# Reading a Nanobody Interface on an NTF2-Family Protein

L87 is a leucine on an exposed strand of the target, and four side chains of the starting binder converged on it. The target was a nuclear transport factor 2 family protein from Amycolatopsis, possibly only one domain of it. Around L87 lay more nonpolar surface: V82 and V85 on neighboring strand positions, I110 and P112 on another strand, and F114 at the chain's end. Polar and charged groups, including the target's own E32, N33 and Q53, bordered this surface.

Target sequence: MPAADAAHAYIDALLSHDASAVPLAADAHRVENGLPTGSSGADIRWQLENGPQYRVIDAIRDVTVTTDGDQADAHYLLDAGVLGVDLATTEITEHFDVRGGEIHYIEATITPVF

The binder was a nanobody, numbered here sequentially along its chain. In CDR1 and CDR2, I33, S52, V56 and I58 met L87, while F29 met P112 and L53 met F114. In CDR3, L100 and L101 reached I110, R102 lay against T37, and F103 covered P52 and Q53.

Starting binder sequence: QVQLQESGGGLVQAGGSLRLSCAVSGIPFPPEIMYWYRQAPGKQRELVAIISLRGVTIYADSAKGRFTISRDNTKNTVYLQMDNLKPEDTAVYYCNADLLLRFYWGQGTQVTVSS

In silico complex, binder last:
């Protein structure tokens, strides 16, 4: 899977909670704001499908993805809400290391939008 | 690391009041969304109230008109003022925070309302 398509598949799963199309390698790992938050492809897939923190996501906006070979860099806004009420927005800068058509590394910087 | 500590629970007579506090520590900035949940014996944990960083509030029907959620972002503390308490409000009350797309839970504080 091309790096841009892999990045979009991951971002789509944040909202759909269906990670079946996300090309996660078995050894994939994820770091968010410097903290290790995903230890394997299976762990990250399970979190995308079942994590309660993703169930509050209402919308993903202003997605841009750029690529350089096997790497993709995404920027987007993520709106969170409950019961149809918007409560928060965050800005995501996210790097994907995609080798052999599979995601091996994800690094995110997550910043509140005031 | 990130810790949520509830306090202010206890035993109170029906019609009385309690103020619960949840102090959040180990964070780089105030959590975007703060929640109060409660769980009575033998029941599912249920939402009580929500407050956003900007002060937008949501209440469960059982809490409307009696409970008030508020926050002090300078102290990283959220409060639940509970007035006109009823025996049905007896539960363990849990604080929950959404910070950078991760949920953090406190250990809970017991509220017991006697008739």
């Amino acid at each position: 899977m091309p790096a841009a398509d892999a990045a979009h598949a991951y971002i789509d799963a944040l909202l759909s909670h269906d990670a079946s199309a996300v090309p996660l390698a078995a050894d994939a790992h994820r770091v968010e704001n410097g903290l290790p938050t995903g230890s394997s492809g299976a762990d990250i897939r399970w979190q995308l499908e079942n994590g309660p923190q993703y169930r509050v996501i209402d919308a993903i906006r202003d997605v841009t993805v750029t690529t350089d070979g096997d790497q993709a860099d995404a920027h987007y806004l993520l709106d969170a809400g409950v019961l149809g009420v918007d409560l928060a927005t965050t800005e995501i800068t996210e790097h994907f290391d995609v080798r052999g058509g599979e995601i091996h590394y994800i690094e995110a910087t997550i910043t509140p939008v005031f | 690391q990130v810790q949520l500590q509830e306090s202010g629970g206890g035993l109170v007579q029906a019609g009385g009041s309690l103020r619960l506090s949840c102090a959040v520590s180990g964070i780089p900035f105030p959590p975007e969304i703060m929640y109060w949940y409660r769980q009575a014996p033998g029941k599912q944990r249920e939402l009580v109230a929500i407050i956003s960083l900007r002060g937008v509030t949501i209440y469960a029907d059982s809490a409307k008109g009696r409970f008030t959620i508020s926050r002090d972002n300078t102290k990283n503390t959220v409060y639940l003022q509970m007035d006109n308490l009823k025996p049905e409000d007896t539960a363990v009350y849990y604080c929950n925070a959404d910070l950078l797309l991760r949920f953090y839970w406190g250990q809970g504080t017991q509220v017991t309302v006697s008739s």

Structures and binding effects alike were computed, not measured; they are plausible, but remain predictions.

## 1. D98E and L100Y

This variant combined two CDR3 mutations, D98E and L100Y. Together they were predicted to be unfavorable for binding, so the template stayed as it was. D98 had only grazed V56, and E98 did little more, touching Q53 and V56 lightly. Y100 kept the contact with I110 and added one with N33. Elsewhere, the binder's R54 gained a salt bridge to D86, but its E32 lost A88. The larger, more polar tyrosine may have suited this largely nonpolar spot poorly, though the pair was not separated.

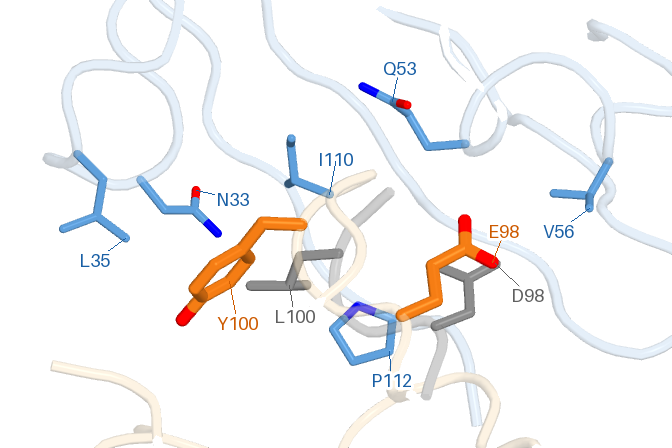
Close-up of L100Y and D98E near target residues N33, Q53, V56 and I110, with the old side chains gray, the new ones orange and the target's residues blue. In every panel, a dashed line is a polar contact in that particular model; some don't hold up in repeat predictions, and the text doesn't count them.

## 2. F29L and V56T

Here F29L in CDR1 was paired with V56T in CDR2. The resulting binder was predicted to be tighter than the template, and it became the new template. Both positions kept their partners: L29 still lay against P112, as F29 had, and T56 still lay against L87, as V56 had. The contacts therefore do not explain the gain, nor do they show which mutation mattered.

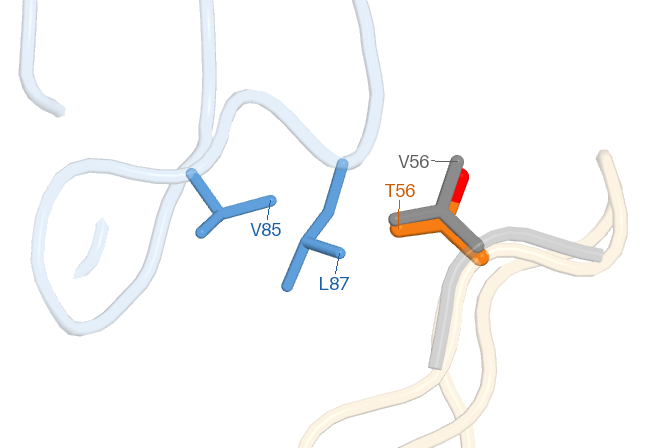
Close-up of V56T beside target residues V85 and L87.

## 3. S52G, L101P and Y104F

This variant carried S52G in CDR2 with L101P and Y104F in CDR3. Set against the template, its predicted affinity came out behind, and the template was kept. G52 only brushed L87, where S52 had made a fuller contact. P101 gave up L78 and I110 for the target's E32 and Y54, with a backbone hydrogen bond to Q53. F104 made no lasting contact, and Y104 had made only a slight one with L35. New contacts from L53 and R54 did not offset the change. One likely factor is that position 101 had exchanged nonpolar neighbors for more polar ones.

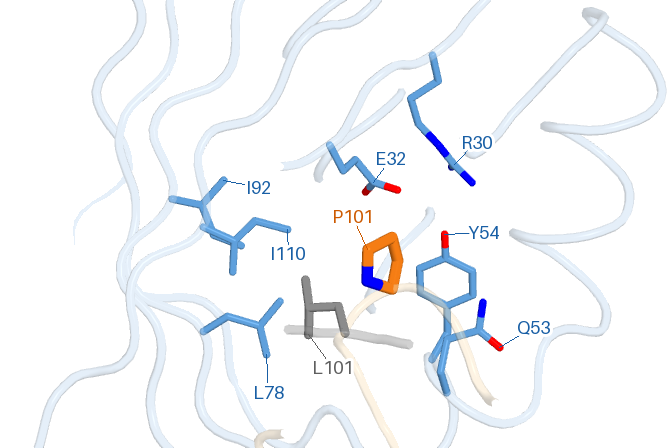
Close-up of L101P near target residues E32, Q53, Y54, L78 and I110.

## 4. L53V and L100G

L53V in CDR2 was combined with L100G in CDR3. The predicted effect on binding was negative, and the template did not change. V53 settled against F114, which L53 had not steadily reached in the template. G100, however, merely grazed T90 and I110, where L100 had packed firmly on I110. The binder's E32 gained a hydrogen bond to T90, and L101 gained Y54. Glycine has no side chain to fill the space leucine had occupied, which may account for the loss.

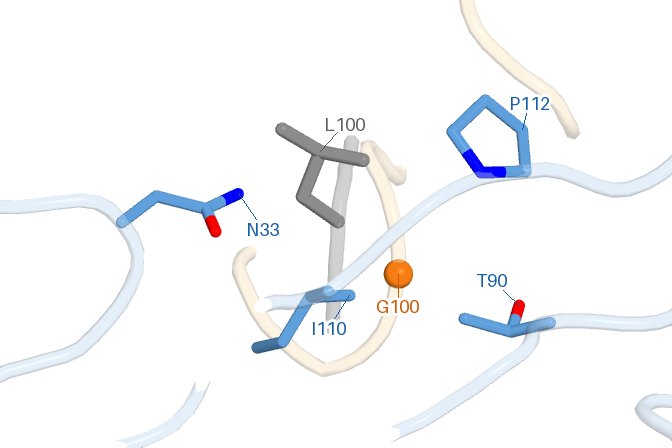
Close-up of L100G near target residues N33, T90, I110 and P112.

## 5. L53V

L53V was now tested alone. It was predicted to be neutral for binding, and the template was retained. V53 again packed against F114, a contact the template's L53 lacked. The valine seems to have been tolerated here, but one added nonpolar contact was apparently not enough to shift the prediction.

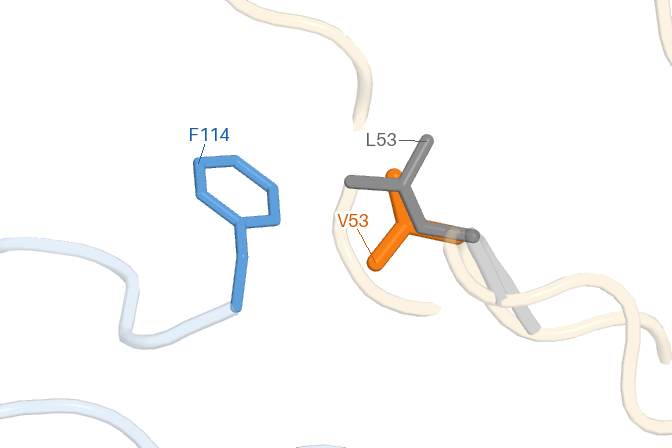
Close-up of L53V beside target residue F114.

## 6. L53V and D98L

This variant kept L53V and added D98L. The resulting binder was predicted to be about as tight as the template, which was not replaced. V53 met F114 once more, and L98 lightly touched Q53, V56 and A80, where D98 had touched only V56. P30 gained F114, while L29 lost P112 and I58 lost V82. These gains and losses may roughly have cancelled.

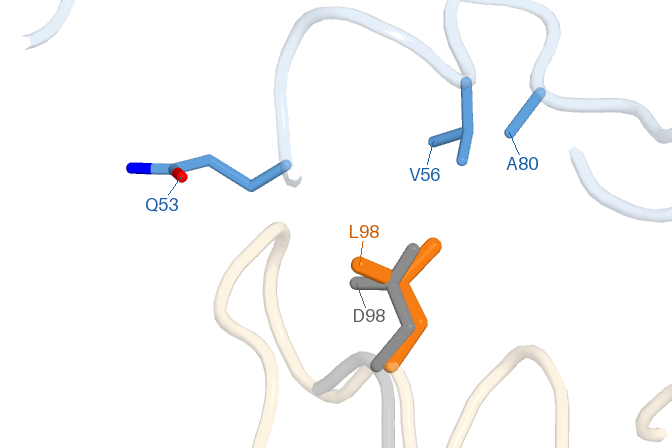
Close-up of D98L near target residues Q53, V56 and A80.

## 7. L29P, R54K and R102H

Three mutations came together: L29P in CDR1, R54K in CDR2 and R102H in CDR3. The variant's predicted affinity came out behind the template's, and the template stood. P29 lost the contact with P112. K54 only skimmed D86 and L87, whereas the side chain of R54 had hydrogen-bonded to the backbone of L87. H102 kept T37 and gained a hydrogen bond to the target's E32; R102 had sat close to the like-charged R30 of the target. Relief at position 102 may have been outweighed by the losses at 29 and 54.

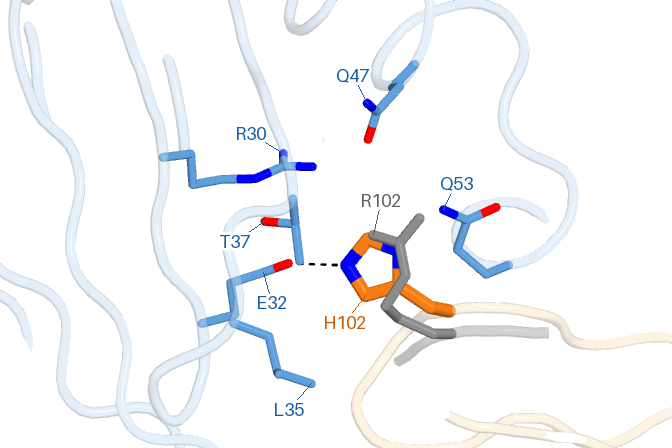
Close-up of R102H near target residues R30, E32, T37 and Q53.

## 8. Y35L, I58V and R102H

R102H returned, now with Y35L in CDR1 and I58V in CDR2. The predicted effect on binding was strongly negative, and the template was kept. In the template, Y35 lightly touched V56 and V82, I58 packed on V82, V85 and L87, and R102 packed on T37. The variant's placement on the target was too uncertain to read new contacts from, so the model cannot say which mutation did the damage.

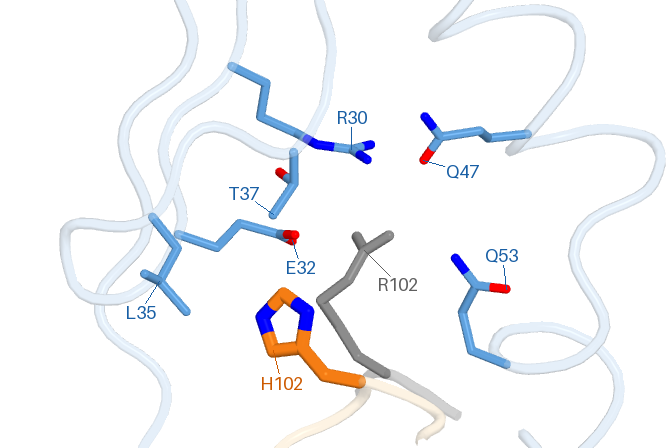
Close-up of R102H near target residues R30, E32, T37 and Q53.

## 9. L100P and F103E

This variant joined L100P to F103E, both in CDR3. The pair was predicted to be unfavorable for binding, leaving the template in place. P100 still met I110. E103 held on to P52 but lost the contacts F103 had made with Q53 and V56. Nearby, L29 lost P112, I33 lost A88, and L101 exchanged L78 for the target's E32. A charged glutamate was probably a poor substitute for phenylalanine beside P52 and V56.

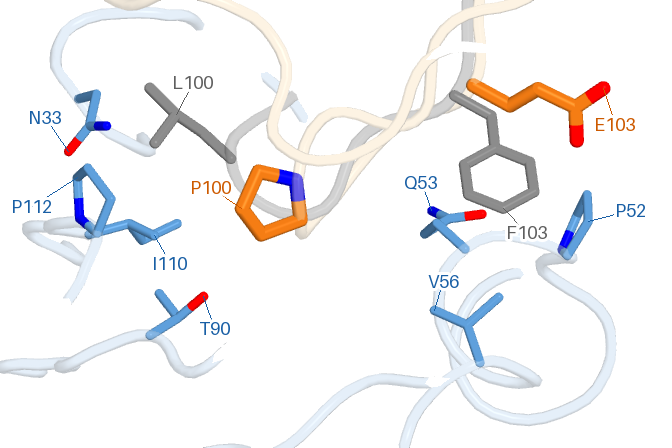
Close-up of F103E and L100P near target residues P52, Q53, V56 and I110.

## 10. T56V and D98L

T56V restored the starting residue at position 56, alongside D98L. The resulting binder was predicted to be looser than the template, which remained. V56 packed on L87 just as T56 had, and L98 again made only light contact with Q53 and V56. S52 even gained a side-chain hydrogen bond to the backbone of L87. Nothing in these contacts accounts for the loss.

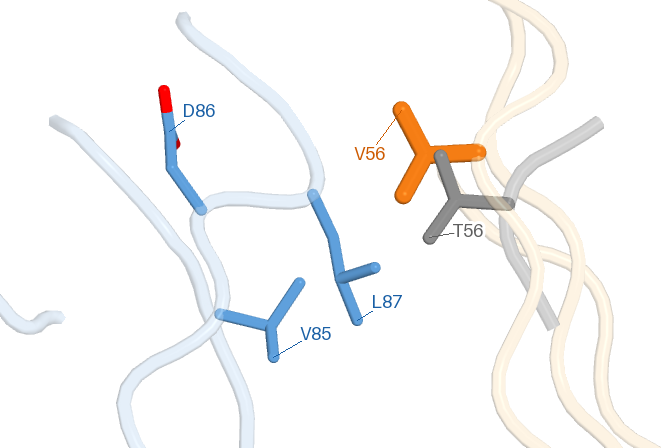
Close-up of T56V near target residues V85, D86 and L87.

## 11. L29E, E32D and R102N

L29E and E32D in CDR1 were combined with R102N in CDR3. Against the template, the variant's predicted affinity came out far behind, and it was set aside. E29 barely reached P112, and D32 barely reached A88 and P112, where L29 and E32 had packed. N102 only grazed T37, Q53 and the target's E32, and L101 lost I110. Placing a charge at position 29, beside a proline, was plausibly one cause among several.

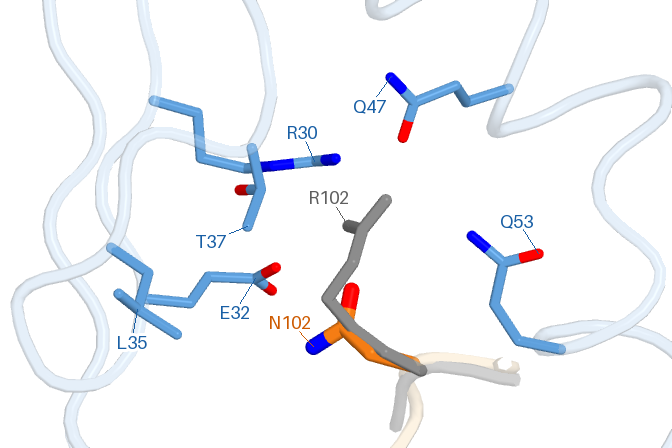
Close-up of R102N near target residues E32, T37 and Q53.

## 12. L53V, D98L and L100G

Three mutations seen earlier were now united: L53V, D98L and L100G. Their combined effect on binding was predicted to be positive, and this variant became the new template. V53 packed on F114, L98 packed firmly on Q53, and P30 gained both P112 and F114. S52 formed a side-chain hydrogen bond to the backbone of L87. In exchange, G100 only brushed N33 and I110, and I58 lost V82. L53V with L100G had fared worse without D98L, so the glycine's effect appears to depend on its surroundings, perhaps on the nonpolar leucine at 98.

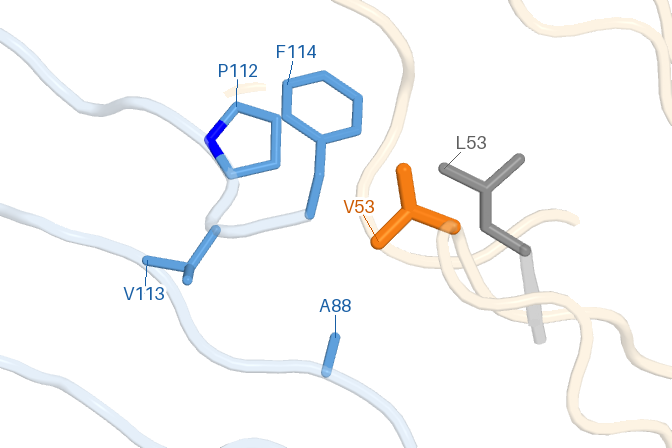
Close-up of L53V near target residues P112 and F114.

## 13. L29I, I58V and G100L

Starting from the new template, this variant carried L29I, I58V and G100L, the last restoring leucine. It was predicted to be strongly unfavorable for binding, and the template held. I29 and L100 both packed on P112, and L100 also regained I110. V58, though, kept V85 and lost L87. P30 lost P112, the binder's E32 lost T90, and L101 lost Y54. Valine's smaller side chain may have left the surface around L87 less well covered, but the three mutations were not separated.

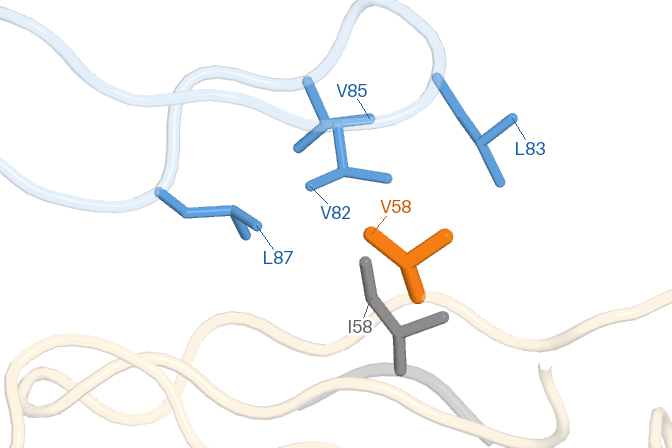
Close-up of I58V near target residues V82, V85 and L87.

## 14. F103V

F103V was tested alone. The resulting binder was predicted to be about as tight as the template, which was kept. V103 packed on P52 and Q53, as F103 had, although L101 lost Y54. An aromatic ring was apparently not essential here, perhaps because valine is also nonpolar.

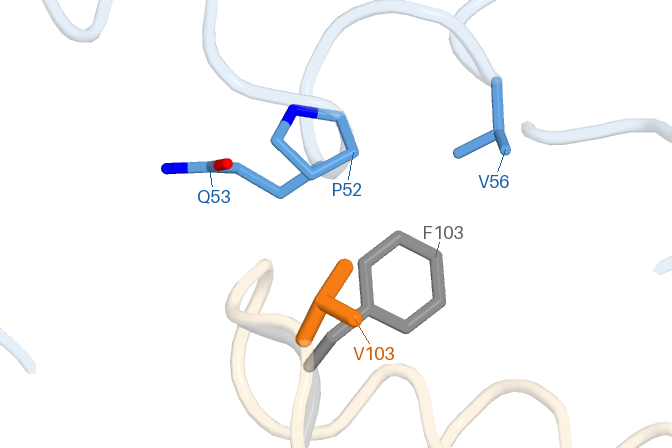
Close-up of F103V near target residues P52, Q53 and V56.

## 15. E32I

E32I, in CDR1, was also a single mutation. Its predicted affinity came out ahead of the template's, and it was carried forward as the new template. I32 only grazed A88, whereas E32 had packed on T90. Elsewhere, L29 gained N33, the side chain of R54 hydrogen-bonded to the backbone of V113, and R102 no longer sat close to the target's R30. Removing a negative charge from beside A88 and P112 may have helped, even though the new residue itself touched little.

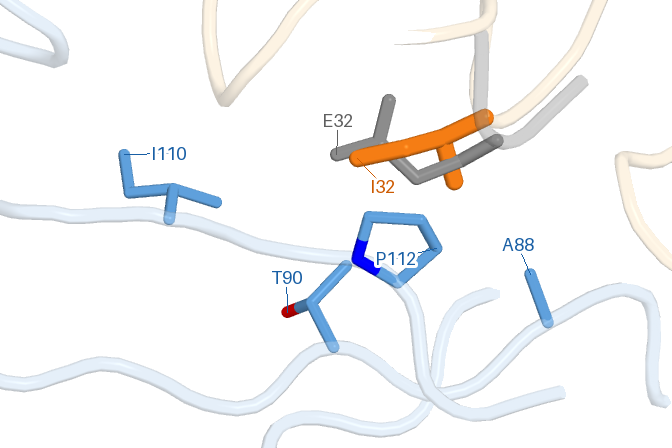
Close-up of E32I near target residues A88, T90, I110 and P112.

## 16. P30I, S52T and L98F

This variant combined P30I, S52T and L98F. The predicted effect on binding was negative, so the template stayed. F98 packed on Q53, V56 and A80, a fuller contact than L98 had made. But I30 kept F114 and lost P112, T52 lost the hydrogen bond to the backbone of L87, and T56 lost L87 altogether. The larger phenylalanine's gains evidently did not make up for the rest.

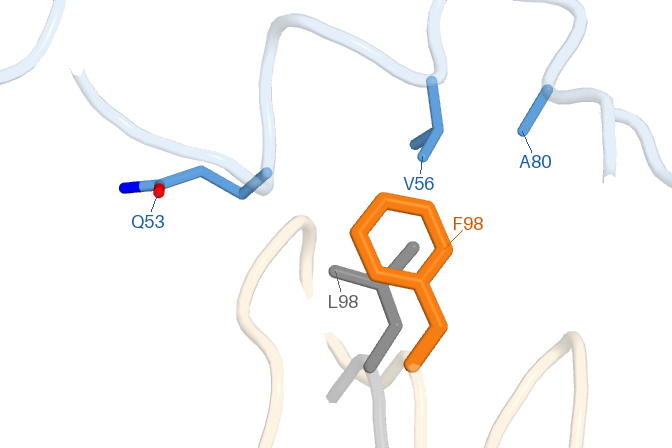
Close-up of L98F near target residues Q53, V56 and A80.

The best design was therefore the E32I variant, which also carried F29L, L53V, V56T, D98L and L100G. It was predicted to bind far better than the starting binder.

Final binder sequence: QVQLQESGGGLVQAGGSLRLSCAVSGIPLPPIIMYWYRQAPGKQRELVAIISVRGTTIYADSAKGRFTISRDNTKNTVYLQMDNLKPEDTAVYYCNALLGLRFYWGQGTQVTVSS

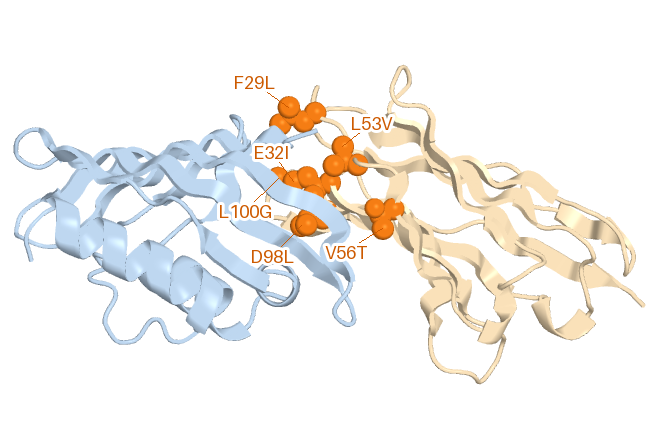
The whole final complex, with the target pale blue, the binder pale orange and the side chains that differ from the start shown as orange spheres.

## What this target wants from a binder

The predictions favor a mostly nonpolar surface centered on L87. I33, S52, T56 and I58 carried that center in the final design. Isoleucine looks preferable at 58, since both variants with valine there fell far behind, though always with other mutations. Serine at 52 offers a side-chain hydrogen bond to the backbone of L87; glycine and threonine each appeared in weaker combinations.

Toward P112 and F114, P30 and V53 supplied compact nonpolar contacts. Leucine served at 29, while proline, glutamate and isoleucine there all came with losses, none tested alone. At 32, an uncharged residue is the best-supported choice, because E32I improved the prediction by itself.

In CDR3, positions 98 and 100 are best considered together: glycine at 100 accompanied a gain only when leucine was at 98. L101 covered L78 and I110, and proline there accompanied a loss. Position 103 accepted phenylalanine or valine, while glutamate is a doubtful choice. R102 is worth keeping for its side-chain hydrogen bond to the backbone of T37, as histidine and asparagine appeared only in weaker variants. The broader caution is to avoid placing charge against the nonpolar patches, and not to assume that more contact at one position will repay losses elsewhere.